User: The target is an HTH merR-type domain-containing protein: MTAGTPLGRIDDDDYPAYTMGRAAEMLGTTPAFLRALGEARLITPLRSEGGHRRYSRYQLRIAARAREMVDQGTAIEAACRIIILEDQLEEAQRINEELRSGGAEASGDSSGSGRPAR

The starting minibinder is: MKEEIKRLYEEYKAEGAADKAAARAFKERIKAADPDFEENLILSDLYYSAKWFYEGDEEYSEEYTDSLIAELDQ

In silico complex, binder last:
Amino acid sequence: MTAGTPLGRIDDDDYPAYTMGRAAEMLGTTPAFLRALGEARLITPLRSEGGHRRYSRYQLRIAARAREMVDQGTAIEAACRIIILEDQLEEAQRINEELRSGGAEASGDSSGSGRPAR
Amino acid sequence: MKEEIKRLYEEYKAEGAADKAAARAFKERIKAADPDFEENLILSDLYYSAKWFYEGDEEYSEEYTDSLIAELDQ
């Protein structure tokens, strides 16, 4: 089912290599679940010229985290919020470690919104 | 291969695209025509759209499917 050999574009976590249907199949979930994650603003997939959702490997990992929480009884909106907050906390901790170690100029953030969403 | 997929789609529409048995047959014919269909985003989308409709988790959209077929010519 899944191809065994990664391609160079597949090695890019942000590359939109997966359709919604394939992503749902790989995760053992449904397209409706993936749409719900978009409605909760956890995942914003890119769209093809025809308007078809395309997901990155990074987005699949995020969706898998959400699914695990929902399977354990967490409401989907709460799961999305928790994951967003966890990601923000990890980023804040990373920045704090850089400031402590380096005493450096601040700002280690990604610079723009022109890249595919995560 | 593009011509074959288009023919399969026309057969699917003729069998009744809102018919779940026809959708199941369509996805199986795509897989039979190209066992590597998942490597092509359009073929993958056609296959899984029909699969999820057959399984009751999605509604059929002729507009969505027509746009995939149109992109196949690109």

Where do they meet?

Reply: The binder's third helix lies across target Tyr18, Thr19, Gly21, Arg22, Glu25 and Arg54. The following loop reaches target Thr30, Pro31 and Arg35, and the fourth helix sits against His52. All structures and binding outcomes here are computed predictions, not measurements.

User: What does mutating binder lysine 51 to asparagine do?

Reply: It is predicted to weaken binding. Lys51, in the third helix, forms a salt bridge with target Glu25. Asparagine is shorter and neutral, so it probably cannot replace that pairing, and the variant has no reliable modelled placement.

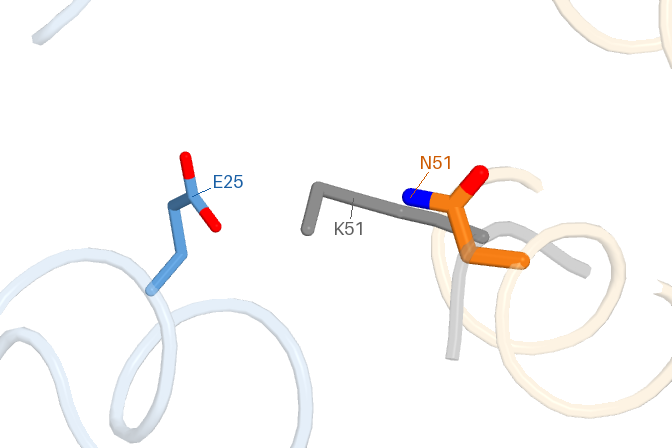
Lysine 51 to asparagine near target Glu25, with the old side chain gray, the new one orange and target residues blue. Dashes in these pictures mark polar contacts in a single prediction; the text follows the consensus of the predictions, so the two can differ.

User: And lysine 51 to histidine?

Reply: Predicted affinity decreases sharply, again without a dependable pose. Histidine is mostly uncharged at neutral pH, so both replacements may lack the reach and charge that suit target Glu25.

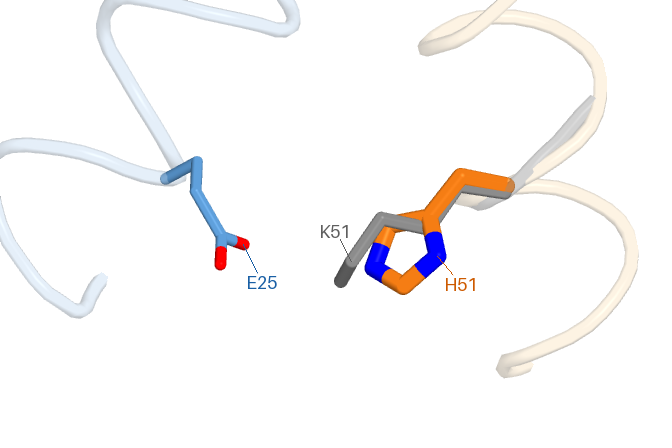
Lysine 51 to histidine, overlaid on the earlier pose beside target Glu25.

User: How about leucine 41 to phenylalanine?

Reply: That is expected to reduce affinity greatly. Leu41, also in the third helix, rests against target Tyr18 and Arg54. Phenylalanine is hydrophobic too, but its larger, rigid ring may not fit there; the variant's position is uncertain.

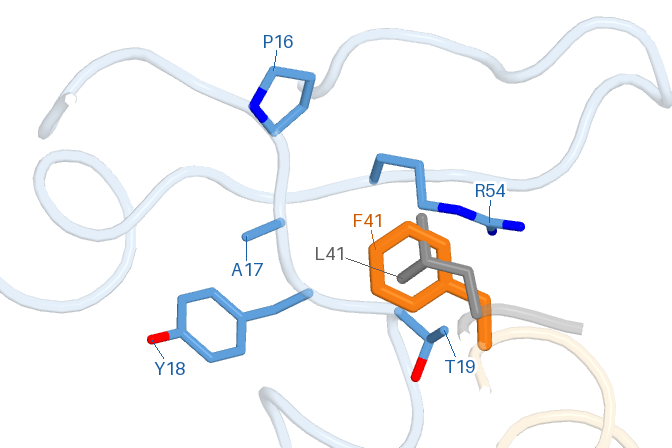
Leucine 41 to phenylalanine, with target Ala17, Tyr18, Thr19 and Arg54.

User: What about glutamate 58 to glutamine?

Reply: The predicted effect is strongly negative. This loop residue touches target Pro31 and forms a salt bridge with Arg35. Glutamine keeps the shape but drops the charge, which may be why no convincing complex emerges.

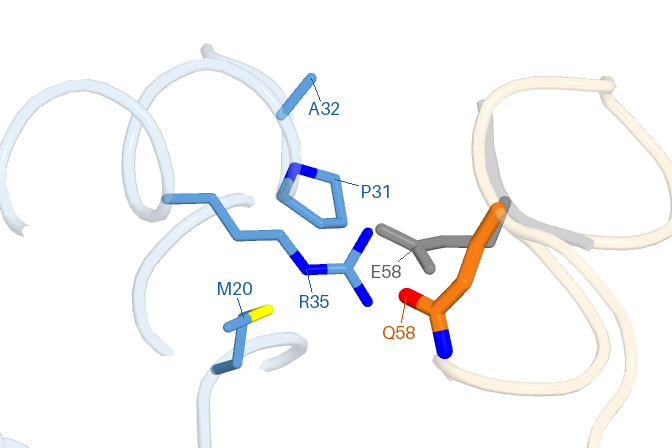
Glutamate 58 to glutamine near target Pro31 and Arg35.

User: What happens with tyrosine 48 to glutamate?

Reply: Binding is predicted to weaken substantially, and the docking becomes unreliable. Tyr48 lays its ring from the third helix over target Gly21, Arg22 and Glu25. Glutamate offers no such broad face and could repel Glu25.

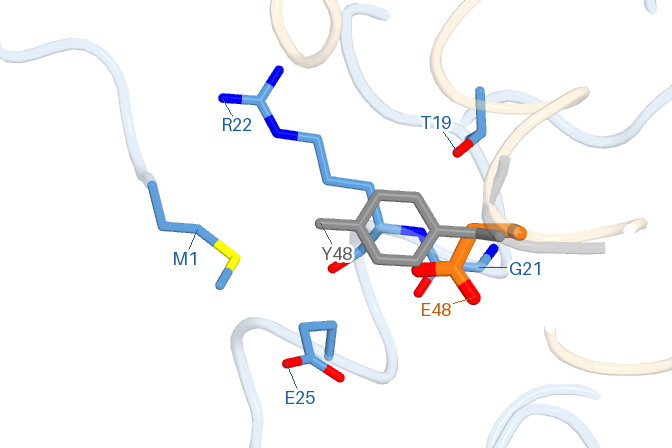
Tyrosine 48 to glutamate, overlaid near target Gly21, Arg22 and Glu25.

User: And leucine 41 to asparagine?

Reply: Predicted affinity falls steeply, with no trustworthy pose. Asparagine is close to leucine in size but polar, so it presumably packs poorly against target Tyr18 and Arg54. Together with phenylalanine, this suggests that shape and hydrophobicity both matter.

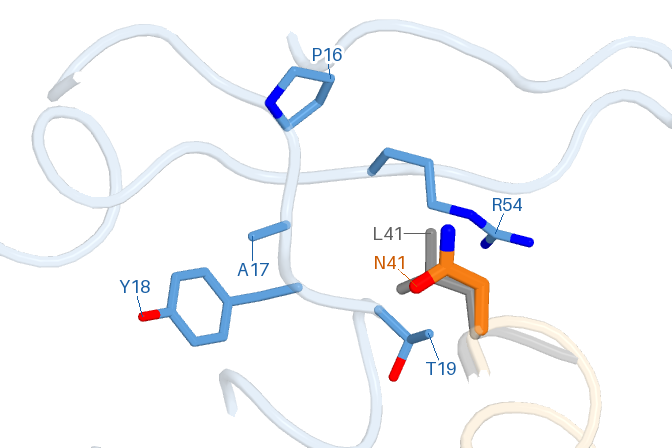
Leucine 41 to asparagine, overlaid near target Tyr18, Thr19 and Arg54.

User: What does alanine 25 to arginine do?

Reply: It is expected to enhance affinity, and this variant becomes the current lead. Binder position 25 is in the second helix, where neither side chain keeps a consistent hold on the target, so the contacts do not explain the gain.

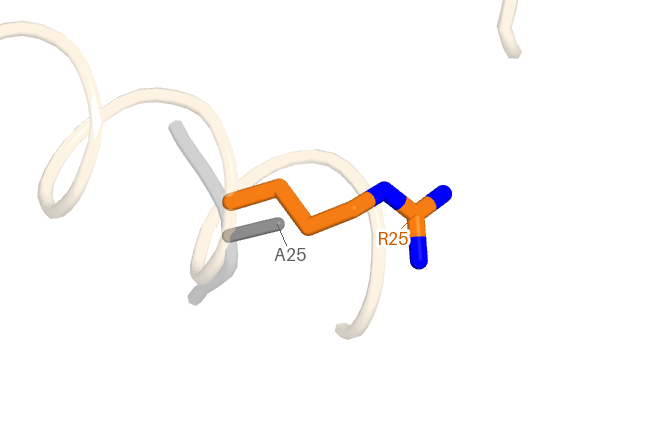
Alanine 25 to arginine, with no target residue close enough to draw.

User: How does glutamate 55 to leucine compare with that lead?

Reply: The predicted effect is negative, so Glu55 stays. Although it belongs to the third helix, neither it nor leucine makes lasting contact with the target. Trading a charge for a hydrophobic group may affect the binder itself, but that is conjecture.

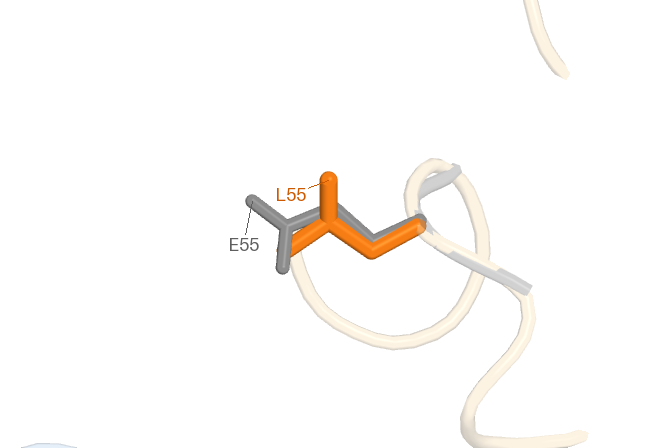
Glutamate 55 to leucine, with no target residue nearby.

User: And lysine 27 to methionine?

Reply: Predicted affinity decreases markedly, and the binder can no longer be placed reliably. Lys27, in the second helix, has no persistent target partner, so no lost contact accounts for this.

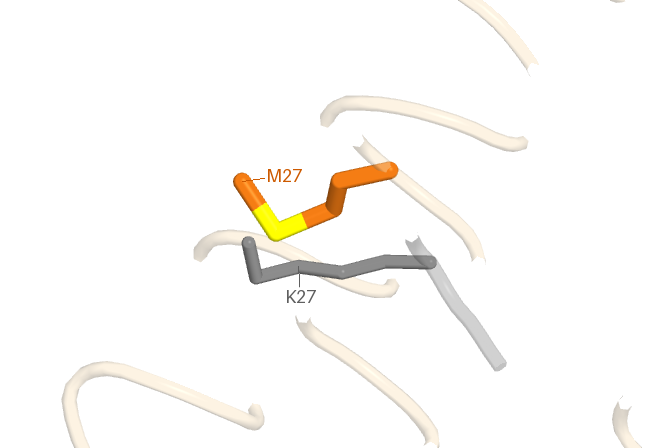
Lysine 27 to methionine, with no target residue in range.

User: What about aspartate 45 to glycine?

Reply: This mutation is predicted to weaken binding greatly. From the third helix, Asp45 touches target Thr19 and pairs with the charge of Arg54. Glycine removes the side chain and tends to destabilize helices; either could explain why the model finds no credible pose.

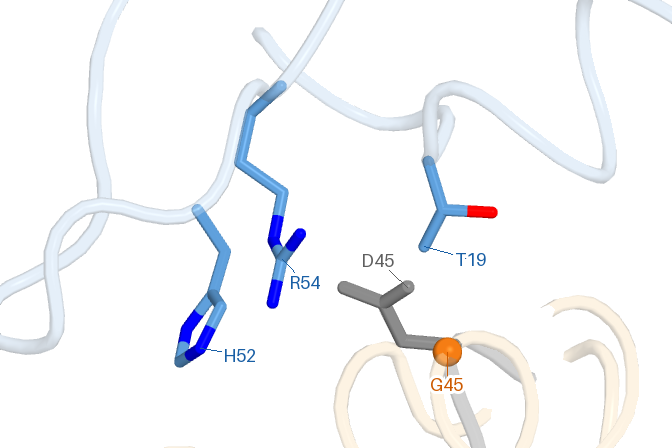
Aspartate 45 to glycine, overlaid near target Thr19, His52 and Arg54.

User: What comes of alanine 23 to valine?

Reply: Predicted affinity increases, so Val23 joins Arg25 in the current lead. Neither alanine nor valine at this second-helix position steadily touches the target, but contacts change elsewhere. Binder Asp57 takes over from Glu58, resting on target Pro31 and forming a salt bridge with Arg35, while binder Glu59 also settles against Arg35. Binder Glu38 loses its backbone hydrogen bond with target Arg22. The benefit appears indirect, perhaps through altered packing within the binder.

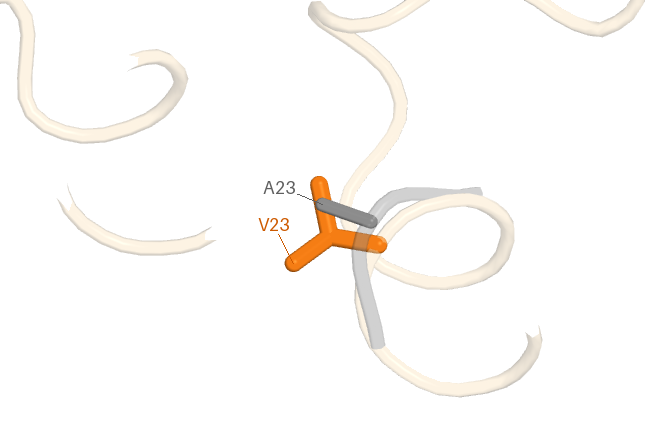
Alanine 23 to valine, with the old binder laid onto the new pose and no target residue nearby.

User: How does tyrosine 48 to leucine fare?

Reply: It is expected to reduce affinity considerably and leaves the pose in doubt. Leucine is hydrophobic, yet like glutamate it lacks the flat ring covering target Gly21, Arg22 and Glu25. Glycine's missing side chain exposes the target's helix backbone, which plausibly suits an aromatic face.

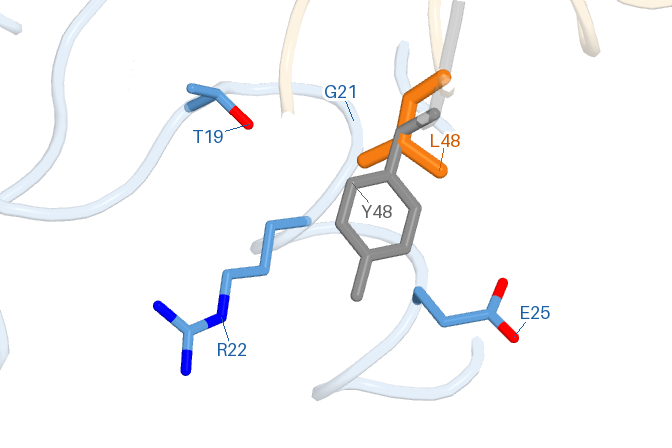
Tyrosine 48 to leucine, overlaid near target Gly21, Arg22 and Glu25.

User: And leucine 41 to glutamine?

Reply: The predicted effect is heavily negative, with no well-defined complex. In the current lead, Leu41 nestles against target Ala17, Thr19 and Arg54. Glutamine brings a polar amide, reinforcing the inference that this spot prefers a compact, nonpolar side chain.

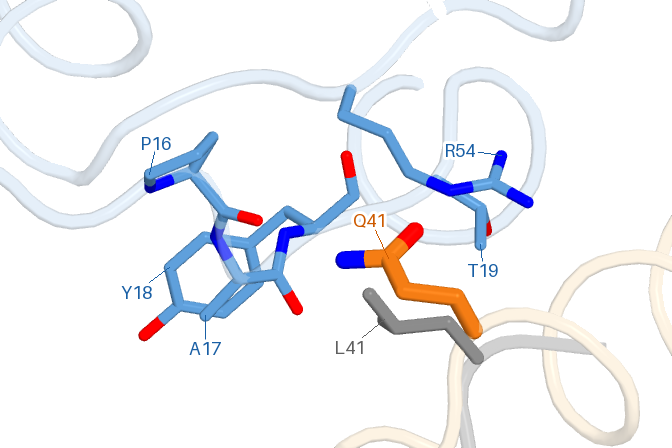
Leucine 41 to glutamine, overlaid near target Ala17, Thr19 and Arg54.

User: What about glutamate 38 to valine together with leucine 68 to valine?

Reply: The pair is predicted to strengthen binding, and both mutations enter the current lead. Loop residue 38 gives up its salt bridge with target Arg22, but valine still lies against that arginine and gains a backbone hydrogen bond with it. In the fourth helix, Val68 touches target His52 as leucine did.

Elsewhere, binder Tyr48 gains a hydrogen bond to target Glu25, while binder Lys51 loses its salt bridge there. Binder Glu71 now leans on target Gly50 and hydrogen-bonds to its backbone. The smaller side chains may let the binder seat better, but this trial cannot credit either one alone.

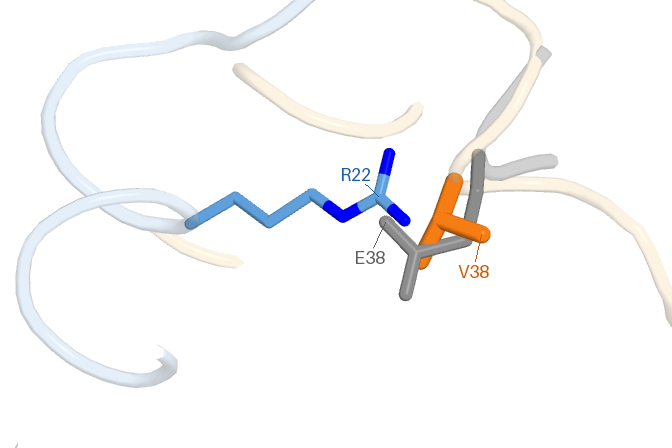
Glutamate 38 to valine beside target Arg22.

User: What does glutamate 71 to glutamine do?

Reply: Predicted affinity decreases dramatically. Glu71, in the fourth helix, hydrogen-bonds to target Ser48, His52 and the Gly50 backbone, and forms a salt bridge with Arg54. Gln71 holds no stable target contact. The binder shifts, separating its Leu41 from target Ala17 and breaking its Tyr48 hydrogen bond to target Glu25. Since the two side chains are similar in size, the charged carboxylate probably anchors this network.

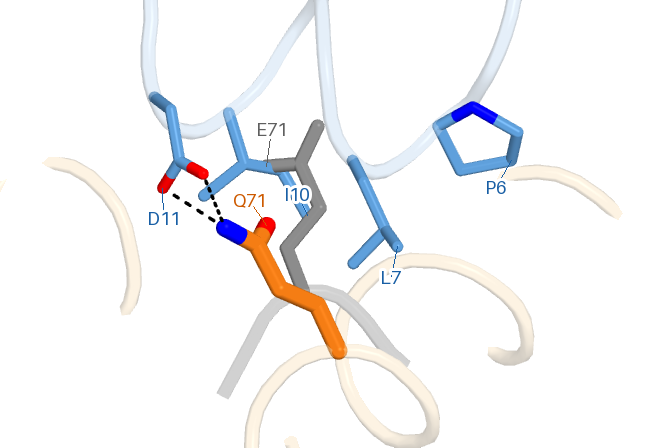
Glutamate 71 to glutamine, with the old binder laid onto the new pose near target Pro6, Leu7, Ile10 and Asp11.

User: How about glutamate 59 to arginine with tyrosine 64 to phenylalanine?

Reply: Together they are expected to reduce affinity severely, and no dependable arrangement emerges. Loop residue Glu59 forms salt bridges with target Arg35 and Arg53, which an arginine would likely repel. Tyr64, in the fourth helix, rests on target His52; phenylalanine keeps the ring but loses the hydroxyl. Charge reversal is the likelier cause, though the trial does not separate the two.

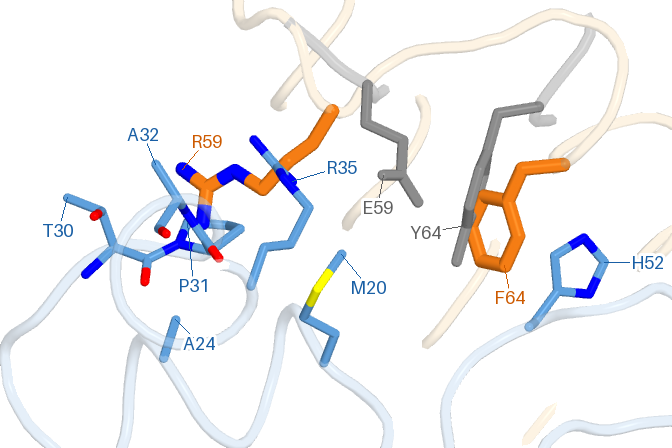
Glutamate 59 to arginine and tyrosine 64 to phenylalanine, overlaid near target Pro31, Arg35 and His52.

User: And tyrosine 48 to proline?

Reply: Binding is predicted to weaken drastically, with the placement unresolved. Proline removes both the ring over target Gly21, Arg22 and Glu25 and the hydroxyl bonded to Glu25. It may also kink the third helix.

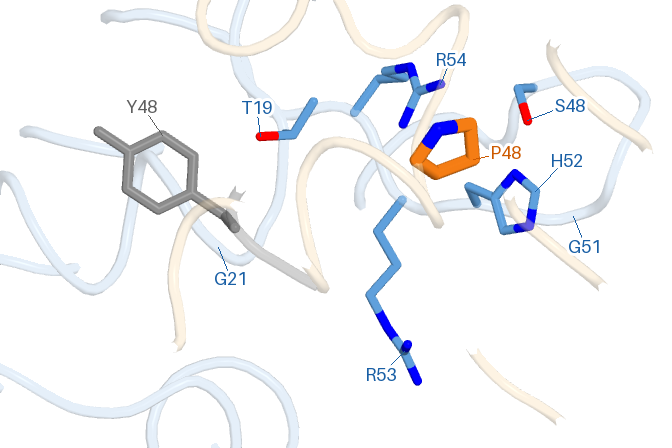
Tyrosine 48 to proline, overlaid near target Thr19, Gly21, His52 and Arg54.

User: Which design is best overall?

Reply: The one carrying Val23, Arg25, Val38 and Val68. Its predicted affinity is far above that of the start, and its interface is modelled with confidence.

Its sequence is: MKEEIKRLYEEYKAEGAADKAAVRRFKERIKAADPDFVENLILSDLYYSAKWFYEGDEEYSEEYTDSVIAELDQ

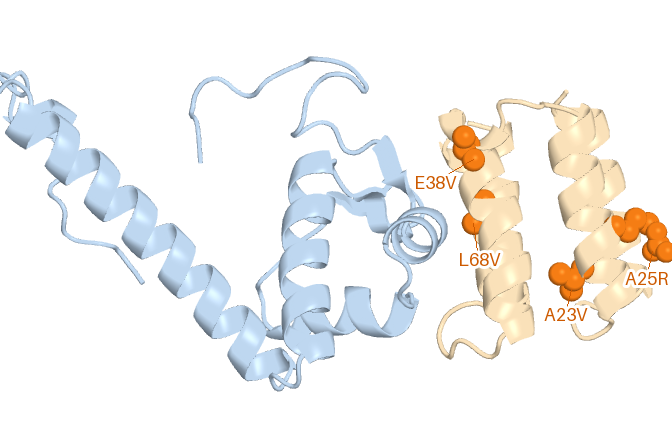
The final complex, with the target pale blue, the binder pale orange and the mutated side chains as orange spheres.

User: What does this target want from a binder?

Reply: The predictions favor acidic side chains facing its arginines: binder Asp45 and Glu71 at target Arg54, Asp57 at Arg35, and Glu59 at Arg35 and Arg53. Target Arg22 is an exception, accepting binder Val38.

They also favor close packing, with binder Leu41 against target Ala17, Tyr18 and Arg54, and the ring of Tyr48 over Gly21, Arg22 and Glu25. Lysine is preferred at binder position 51, though it ends up touching target Glu25 without a salt bridge.

Binder Trp52 and Tyr60 cover the area around target Gly21 and Pro31, Ser44 hydrogen-bonds to Thr19, and Tyr64, Ser67 and Val68 meet His52, but none of these is tested alone. Away from the interface, the predictions favor Val23 and Arg25, and keeping Lys27 and Glu55.

They argue against polar or bulkier residues at binder position 41, losing the ring at 48, and removing or reversing the negative charges near target Arg35 and Arg54.